# Polar Anchors and a Greasy Strand: Redesigning a Helical Minibinder for an Ester Cyclase

## The chemical problem

The target is an ester cyclase from Chloroflexota, and the binder is a 93-residue helical minibinder. The target sequence may be one domain of the protein.

Target sequence: MVSQHKSAKITYQENLQVIQAFFESHDPVSFFAEDAEFYDMSQPEPLRGREAIGAMMHMMYQEAFSDARPESQGLMAGENAVVAEFIFHGKNTGSLMGAPPTSKTVAVPMIAVYEVEGSKIQRARLYYDSATMGRQLGLIE

Starting binder sequence: MSLSERARELIEEYGDRRRSLVRDPERGQSLNMAIGYLEMIKTLGPHSRGEELPEETVRRIEEALEEVKELLSAEEPDYERALEVAREAARLL

Folding the sequences together gives this model.
């Protein structure tokens, strides 16, 4: 019988590859587990399930912002999670949360913690400065 | 106590304070980002990239976490400085 022991370094590399692929994917929703949870830590309620997460991602990456993209500032794997520092870029050319487009460009620093199991994201927590984003959009002072 | 446990305690003690800062969103968002860096330390420490951190690095992060605690527990908390200290500590991972 062969025990499938991996060194921690190999496991960390596999986790990094999942999240790197996720950031580069044309179908990022597929990287979430069916029952995944997504916590936007600037919002009171998490999103539960791939469908809800997909709706949020479509709003942010397909509808509200043209050319929306994360600019990686670093990925670092832990044993069962990957931490990403990135800048969210986009031009607000579509409706965001029912508000009309502003034509403004955003560049918002973000930190995300992705818990990875079985090559899927099981839980994500996103931290960012929503006041800075609001100011960049011209919606607050 | 491990780096992860130390970071977890700070997140638990101070993370919900964001709700009391609604009238001061600059401070609230500084705290939110500081908690993000503490999550990084909780998630990764005391290891990075599958290897244990050097003892000196662990000591430096421990000192930074204690400074964050002092800044957040002060009578007049300094959320911007807490963010800076947490960010610098996370860079050592």
């Amino acid at each position: 019988m062969v025990s499938q022991h991996k060194s921690a370094k190999i496991t960390y590399q596999e986790n990094l590859q999942v999240i790197q692929a996720f950031f580069e994917s044309h179908d990022p929703v597929s990287f979430f587990a069916e029952d995944a949870e997504f916590y936007d830590m600037s919002q009171p309620e998490p999103l539960r399930g791939r469908e809800a997460i997909g709706a949020m991602m479509h709003m942010m990456y397909q509808e509200a912002f043209s050319d929306a993209r994360p600019e990686s500032q670093g990925l670092m794997a832990g044993e069962n999670a990957v931490v990403a520092e990135f800048i969210f870029h986009g031009k607000n050319t579509g409706s965001l949360m029912g508000a009309p487009p502003t034509s403004k460009t955003v560049a918002v620093p973000m930190i995300a913690v992705y818990e990875v199991e079985g090559s899927k994201i099981q839980r994500a927590r996103l931290y960012y400065d929503s006041a800075t984003m609001g100011r960049q959009l011209g919606l607050i002072e | 106590m491990s780096l992860s446990e130390r970071a977890r305690e700070l997140i638990e003690e101070y993370g919900d304070r964001r709700r009391s800062l609604v009238r001061d969103p600059e401070r609230g968002q500084s705290l939110n980002m500081a908690i993000g860096y503490l999550e990084m330390i909780k998630t990764l420490g005391p290891h990075s990239r599958g290897e244990e951190l050097p003892e000196e690095t662990v000591r430096r992060i421990e000192e930074a976490l204690e400074e964050v605690k002092e800044l957040l527990s002060a009578e007049e908390p300094d959320y911007e400085r807490a963010l800076e200290v947490a960010r610098e500590a996370a860079r050592l991972l």

The site asks a binder to satisfy two kinds of chemistry at once. Target strands present a hydrophobic surface built from Met76, Ala77, Ala81, Val83, Ile111 and Val113. Set among these are charged and polar groups: Glu85, Arg125 and Tyr127 on the strands, and Ser42, Asp129 and Ser130 at the edges. A greasy binder face would leave the charges unanswered, while a very polar one would waste the strand surface.

The starting binder meets the site mainly with its second helix. Its Met33, Met40, Thr43 and Leu44 cover hydrophobic ground, its Gln29 and Asn32 hydrogen-bond near target residues 128–130, and its Tyr37 and Glu39 face the charged and aromatic strand residues. From helix 1, binder Arg18 reaches the backbone of target Met41.

Structures and binding changes alike are a computational model's predictions, not laboratory observations.

## p.Leu44Ile

The first mutant changes a residue near the end of binder helix 2. Leu44 rests against target Met76, Ala77 and Val83, a wholly hydrophobic patch. Isoleucine has the same number of carbons but a different branching pattern.

Predicted affinity rises, and this mutant becomes the parent sequence. Ile44 keeps its contacts with Met76 and Ala77 but loses the one with Val83. The contact list therefore does not explain the gain; it shows only that the hydrophobic character of the position is preserved.

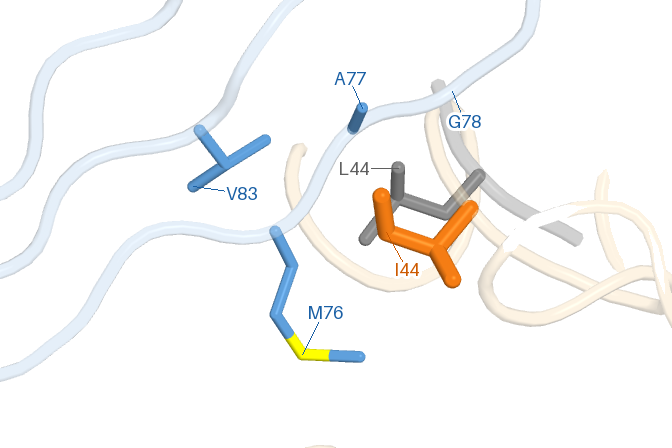
p.Leu44Ile beside target Met76, Ala77, Gly78 and Val83, with the old side chain gray, the new one orange and the target's residues blue. Each close-up shows one of several predicted models, with close polar atoms joined by dashes; a bond that most other predictions lack is treated as absent in the text.

## p.Tyr37Leu with p.His47Tyr

Two substitutions are made together. Binder Tyr37, in the middle of helix 2, hydrogen-bonds to target Glu85 and packs against target Ile111. Binder His47, in the loop after that helix, lies at the margin of target Tyr12.

The double mutant ranks far lower than the parent sequence, which is retained. Leu37 still meets Ile111 but has no hydrogen bond to Glu85, and Tyr47 makes only the same marginal contact as His47. Elsewhere, binder Gln29 loses its hydrogen bond to Ser130, and binder Met40 and Arg91 lose their contacts with Glu85. One possible reason is that a purely hydrophobic side chain suits the neighborhood of a charged glutamate poorly, but this pair alone cannot assign the blame.

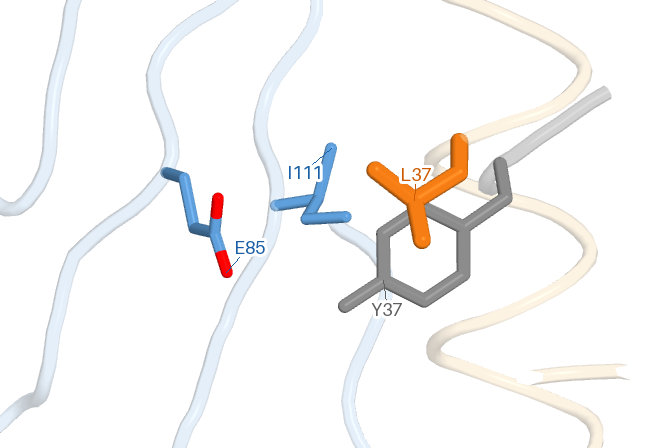
p.Tyr37Leu, with target Glu85 and Ile111 drawn.

## p.His47Tyr

The loop substitution is now made alone. The parent's His47 has only slight contact with target Tyr12, and tyrosine offers a larger aromatic ring at the same place.

Predicted binding is essentially unchanged, so the parent sequence stays. Tyr47 touches Tyr12 as lightly as histidine did, which fits the flat result. The comparison also shows that the large loss in the double mutant requires p.Tyr37Leu, whether acting alone or in combination.

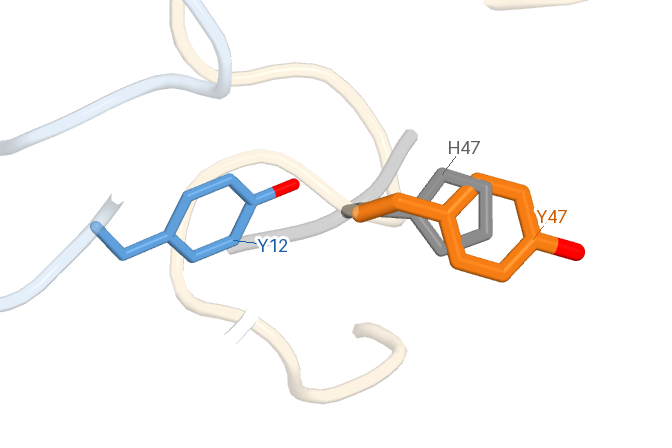
p.His47Tyr, with target Tyr12 drawn.

## p.Arg17Leu

Binder Arg17 sits on helix 1 and makes no steady contact with the target. The substitution replaces a long, positively charged side chain with a neutral, hydrophobic one.

The mutant is superior by the score and becomes the new parent sequence. Leu17 does not contact the target either. Binder Val22 gains packing against target Ser42, while Gln29 loses packing against Ser130. These small exchanges do not account for the improvement, and its cause remains open.

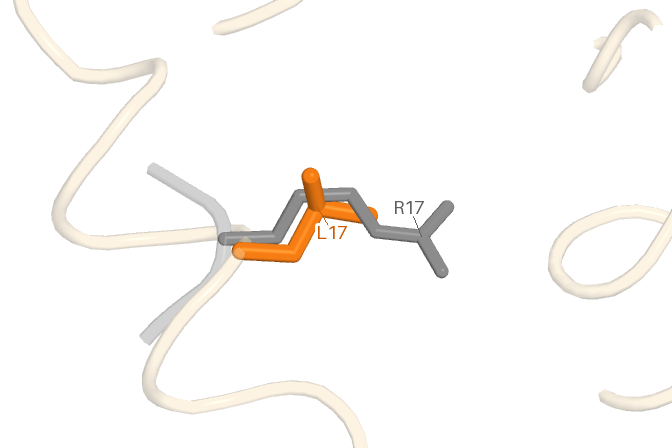
p.Arg17Leu on the binder, with no target residue close enough to be drawn.

## p.Ser48Asn

Binder Ser48 is a small polar loop residue that just reaches target Met76. Asparagine is also polar and uncharged, but larger.

The substitution is predicted to be tolerated, with no meaningful change, and the parent sequence is kept. Asn48 now packs against Met76, as does binder Met40. Arg49 gains a side-chain hydrogen bond to the backbone of target Leu75, and its own backbone bonds to that of Ala77. Against this, Tyr37 loses its hydrogen bond to Glu85. The gains and the loss may offset one another.

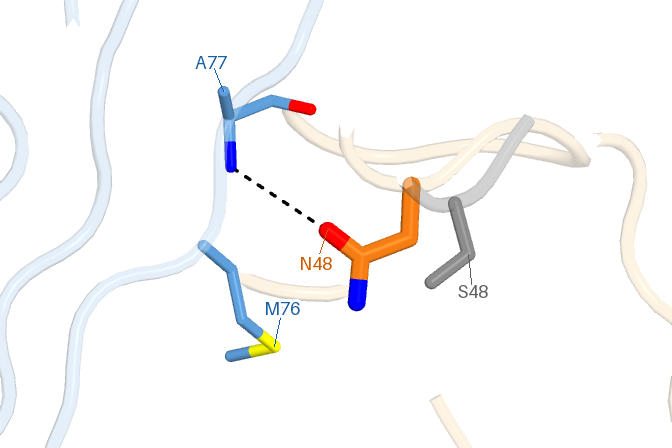
p.Ser48Asn, with target Met76 and Ala77 drawn.

## p.Gln29Tyr with p.Asn32Leu

This mutant alters two polar residues at the start of binder helix 2. Gln29 packs against target Asp129 and Ala131 and hydrogen-bonds to both the side chain and the backbone of Ser130. Asn32 hydrogen-bonds to the backbone of target Tyr128.

Predicted affinity falls sharply, and the parent sequence is retained. Tyr29 now packs against target Pro109, while Leu32 lies against Tyr127, Tyr128 and Asp129. The hydrogen bonds from both positions are gone, as are Arg18's contacts with Met41 and Val22's with Ser42. The likely reason is that added hydrophobic contact does not repay the lost polar pairing, although the two substitutions cannot be separated.

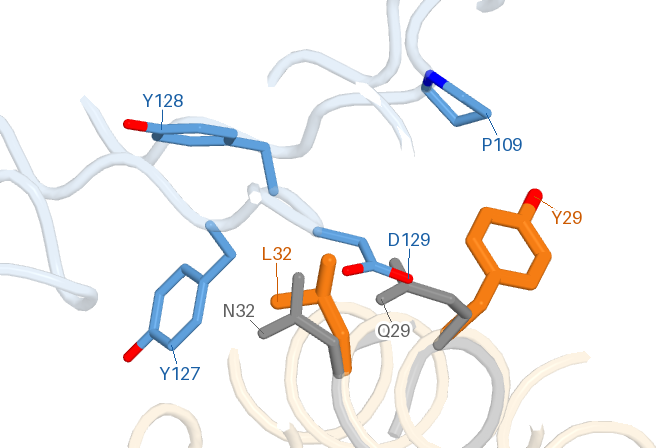
p.Gln29Tyr and p.Asn32Leu, with the old binder laid onto the new pose and target Pro109, Tyr127, Tyr128 and Asp129 drawn.

## p.Tyr37Asn with p.Glu39Asp

Two neighboring positions on helix 2 change together. Binder Tyr37 hydrogen-bonds to target Glu85 and packs against Ile111. Binder Glu39 forms a salt bridge with target Arg125, hydrogen-bonds to Tyr127, and packs against Tyr127 and Val113. Aspartate carries the same charge on a shorter side chain.

The pair is predicted to be advantageous and becomes the parent sequence. Asn37 only grazes Ile111 and has no bond to Glu85, whereas Asp39 reproduces every contact of Glu39. Around them, Met33 gains contact with Tyr127, Thr43 with Val113 and Gln29 with Ser130; Gln29 gives up Ala131, and Arg91 gives up its salt bridge with Glu85. The gain may reflect better packing by these neighbors, but neither substitution can claim it alone.

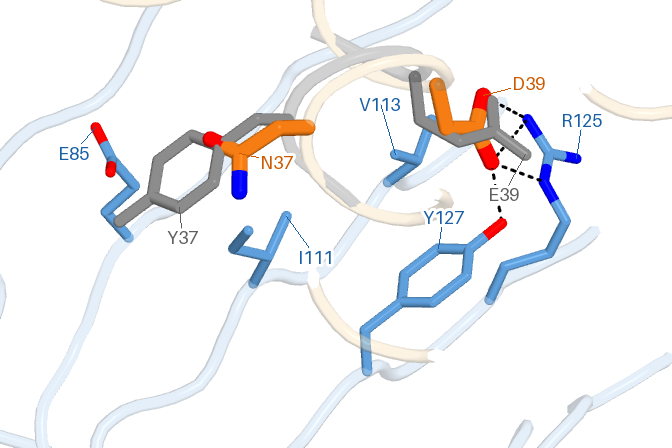
p.Tyr37Asn and p.Glu39Asp, with target Glu85, Ile111, Val113, Arg125 and Tyr127 drawn.

## p.Asp39Asn

Asp39 of the parent sequence pairs with target Arg125, hydrogen-bonds to Tyr127 and packs against Val113 and Tyr127. Asparagine is nearly the same size but carries no charge.

The mutant is far inferior by the score, and the parent sequence stands. The model finds no reliable placement for it, so no new contacts can be read. Because size barely changes, loss of the negative charge opposite Arg125 is the likely reason.

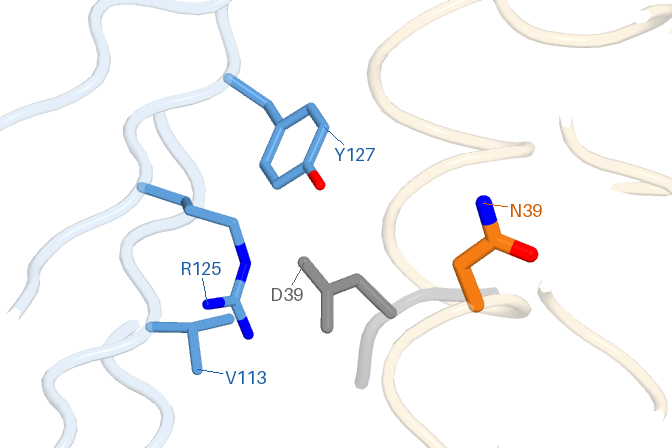
p.Asp39Asn laid onto the parent's pose, with target Val113, Arg125 and Tyr127 drawn.

## p.Asp39Glu with p.His47Glu

One substitution lengthens the acidic side chain that meets Arg125, Tyr127 and Val113. The other puts an acid in place of His47, which in this parent packs against target Tyr12.

Predicted binding is greatly reduced, and the parent sequence is unchanged. Glu39 nevertheless recovers the full set of Asp39 contacts. Glu47 only brushes Tyr12, Arg49 moves onto that tyrosine, and Thr43 loses Val113. These modest shifts do not explain so large a fall, nor do they show which substitution is responsible.

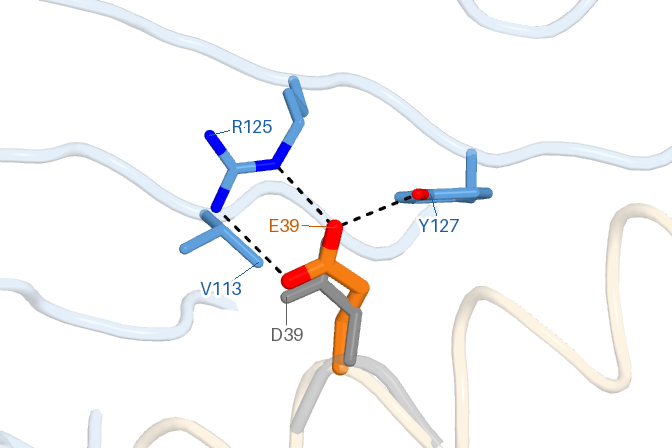
p.Asp39Glu, with target Val113, Arg125 and Tyr127 drawn.

## p.Glu51Ser

Binder Glu51 lies in the loop beyond helix 2, at the edge of target Lys9. Serine is smaller and uncharged.

The mutant ranks far lower, leaving the parent sequence in place. Ser51 has no steady target contact, the binder settles in a shifted pose, and Gln29 loses packing against Ser130. Losing a negative charge near a lysine may contribute, but the original contact is too slight to explain the whole effect.

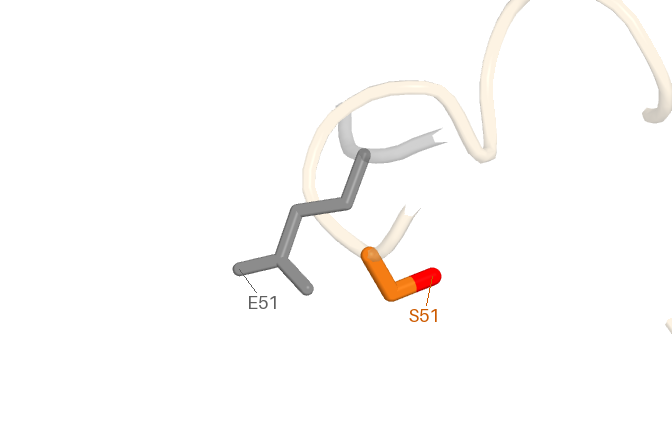
p.Glu51Ser, with the old binder laid onto the new pose and no target residue close enough to be drawn.

## p.Arg49Met

Binder Arg49 is a loop residue in light contact with target Tyr12, Met76 and Ala77. Methionine keeps a long side chain but removes the positive charge.

This substitution is predicted to be severely damaging, and the parent sequence is kept. No dependable position emerges for the mutant, so its contacts are unknown. The result suggests that arginine's charge matters here, though its light contacts do not show how.

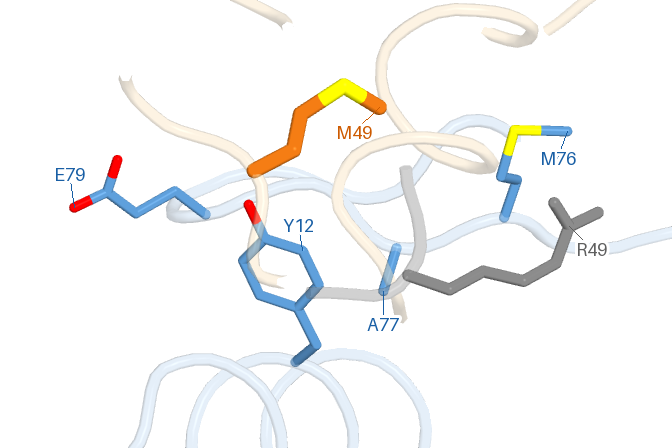
p.Arg49Met laid onto the parent's pose, with target Tyr12, Met76, Ala77 and Glu79 drawn.

## p.Gly36Arg with p.Asp39Ala

Binder Gly36 lies on helix 2, just within reach of target Ile111 and Tyr127. Asp39 supplies the salt bridge to Arg125 and the hydrogen bond to Tyr127. The double mutant adds a large cation at the first position and removes the acid at the second.

Predicted affinity drops steeply, and the parent sequence remains. The model cannot place this mutant with confidence. Added bulk at 36 and lost charge at 39 are both plausible causes, and the pair does not distinguish them.

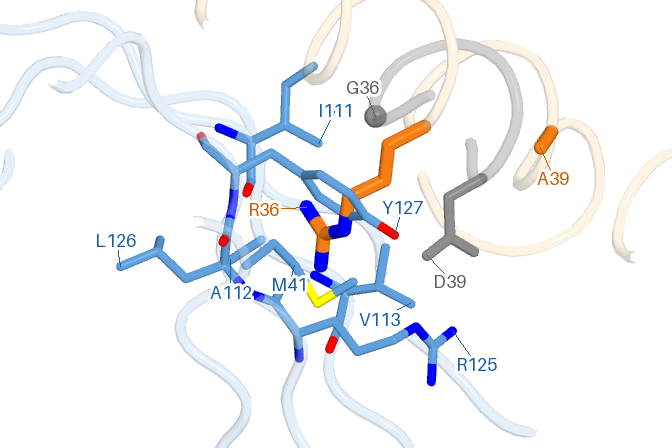
p.Gly36Arg and p.Asp39Ala laid onto the parent's pose, with target Met41, Ile111, Ala112, Val113, Arg125, Leu126 and Tyr127 drawn.

## p.Met33Arg

Binder Met33 packs against target Ile111, Tyr127 and Tyr128 from the middle of the interface. Arginine is also long, but charged.

By the score, the mutant is far inferior, so the parent sequence carries on. Its predicted placement is too uncertain to yield contacts. A likely reason is the cost of putting a charge where an uncharged side chain had packed against hydrophobic and aromatic neighbors.

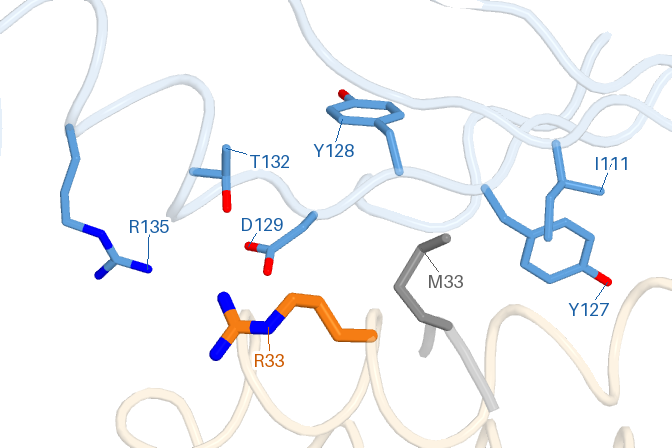
p.Met33Arg laid onto the parent's pose, with target Ile111, Tyr127, Tyr128, Asp129, Thr132 and Arg135 drawn.

## p.Val22Ser with p.Thr43Val

Binder Val22, in the loop before helix 2, packs against target Ser42. Thr43, toward the helix's far end, packs against target Ala81, Val83 and Val113. One substitution adds polarity; the other removes it.

Predicted binding is much reduced, and the parent sequence is retained. The pose shifts, and neither new residue keeps a steady target contact. Valine might seem suited to Thr43's hydrophobic surroundings, but the paired change leaves its own effect unknown.

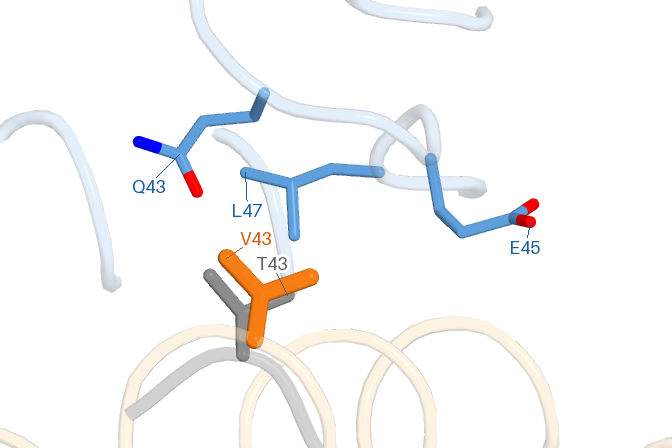
p.Thr43Val, with the old binder laid onto the new pose and target Gln43, Glu45 and Leu47 drawn.

## p.Asp39Ala

Here the acid that engages Arg125 and Tyr127 is cut back to a small, nonpolar side chain, with Gly36 left intact.

The mutant ranks far below the parent sequence, which does not change. Again no trustworthy pose results. Alanine cannot supply the charge for Arg125, a likely cause. This substitution alone is enough for a large predicted loss, so the earlier pair reveals little about p.Gly36Arg.

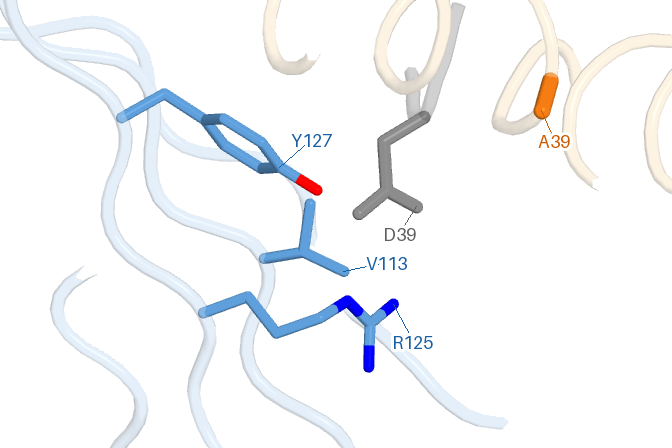
p.Asp39Ala laid onto the parent's pose, with target Val113, Arg125 and Tyr127 drawn.

## p.Pro25Glu with p.Asp39Glu

Binder Pro25, in the loop before helix 2, lies at the fringe of target Ala131 and Arg135. Asp39 makes its usual contacts with Val113, Arg125 and Tyr127. Both positions become glutamate.

The pair is predicted to be strongly damaging, and the parent sequence holds. No confident arrangement is available to interpret. Glutamate retains the charge at 39, so charge loss cannot be the reason, and the separate effects stay unresolved.

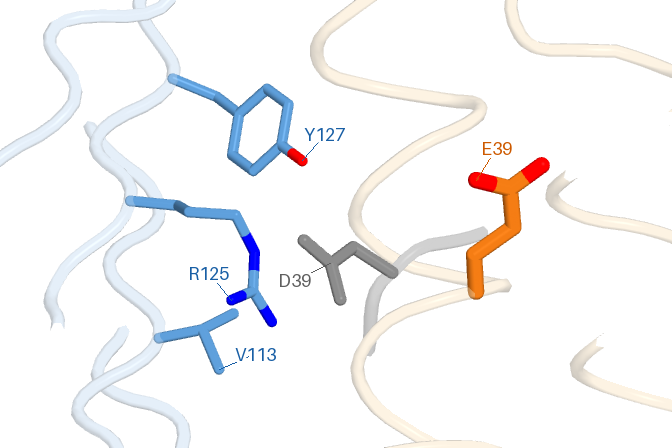
p.Asp39Glu laid onto the parent's pose, with target Val113, Arg125 and Tyr127 drawn.

## p.Asp39Val

The last mutant replaces Asp39, with its salt bridge to Arg125 and hydrogen bond to Tyr127, by a branched hydrophobic residue. Valine could in principle suit nearby Val113.

Predicted affinity falls far below that of the parent sequence. The model gives no reliable pose. As with asparagine and alanine, the missing negative charge is the likely reason.

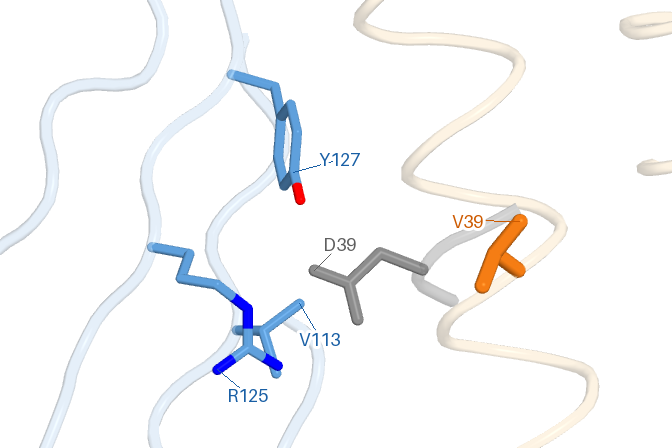
p.Asp39Val laid onto the parent's pose, with target Val113, Arg125 and Tyr127 drawn.

## The final design

The best design overall is the parent sequence established by p.Tyr37Asn with p.Glu39Asp. It also carries p.Leu44Ile and p.Arg17Leu, and it ranks far higher than the starting binder in predicted affinity.

Final binder sequence: MSLSERARELIEEYGDLRRSLVRDPERGQSLNMAIGNLDMIKTIGPHSRGEELPEETVRRIEEALEEVKELLSAEEPDYERALEVAREAARLL

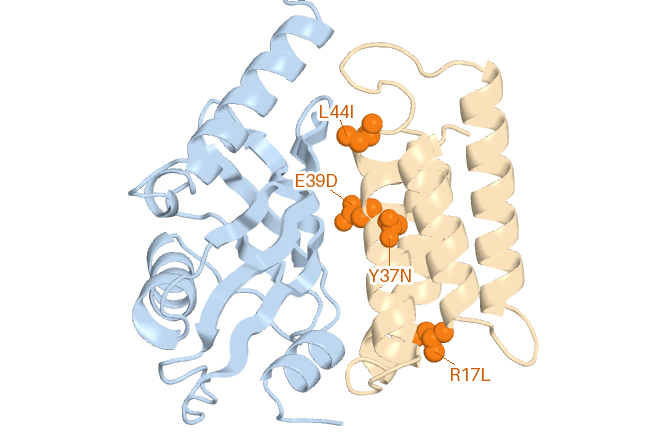
The whole final complex, with the target pale blue, the binder pale orange and the side chains that differ from the start shown as orange spheres.

## What this target wants from a binder

The predictions favor a second helix that alternates hydrophobic contact with precisely placed polar groups. Position 39 is the clearest case: it wants an acid facing target Arg125 and Tyr127. Asparagine, alanine and valine each fail there alone. Aspartate is the safe choice in the final background; glutamate served in the starting design, but later fell short in two pairs and was never tested there alone.

Position 33 favors an uncharged, hydrophobic side chain against Ile111, Tyr127 and Tyr128. Position 44 favors isoleucine over leucine beside Met76 and Ala77. At 37, asparagine is acceptable alongside Asp39, while leucine looks unfavorable; the tyrosine's bond to Glu85 is evidently not essential.

Gln29 and Asn32 are best kept polar to serve Ser130 and the Tyr128 backbone, though they were only changed together. Val22 and Thr43 likewise deserve caution as a pair. In the loop, Arg49 and Glu51 appear important despite slight contacts, whereas 47 accepts tyrosine and 48 accepts asparagine. Leucine at 17 helps without touching the target.

What to avoid, then, is neutralizing the acid at 39, placing a charge at 33, or trading the polar pair at 29 and 32 for hydrophobic bulk. One untested concern remains: binder Lys42 sits close to target Arg125, a pairing of like charges that a future substitution could examine.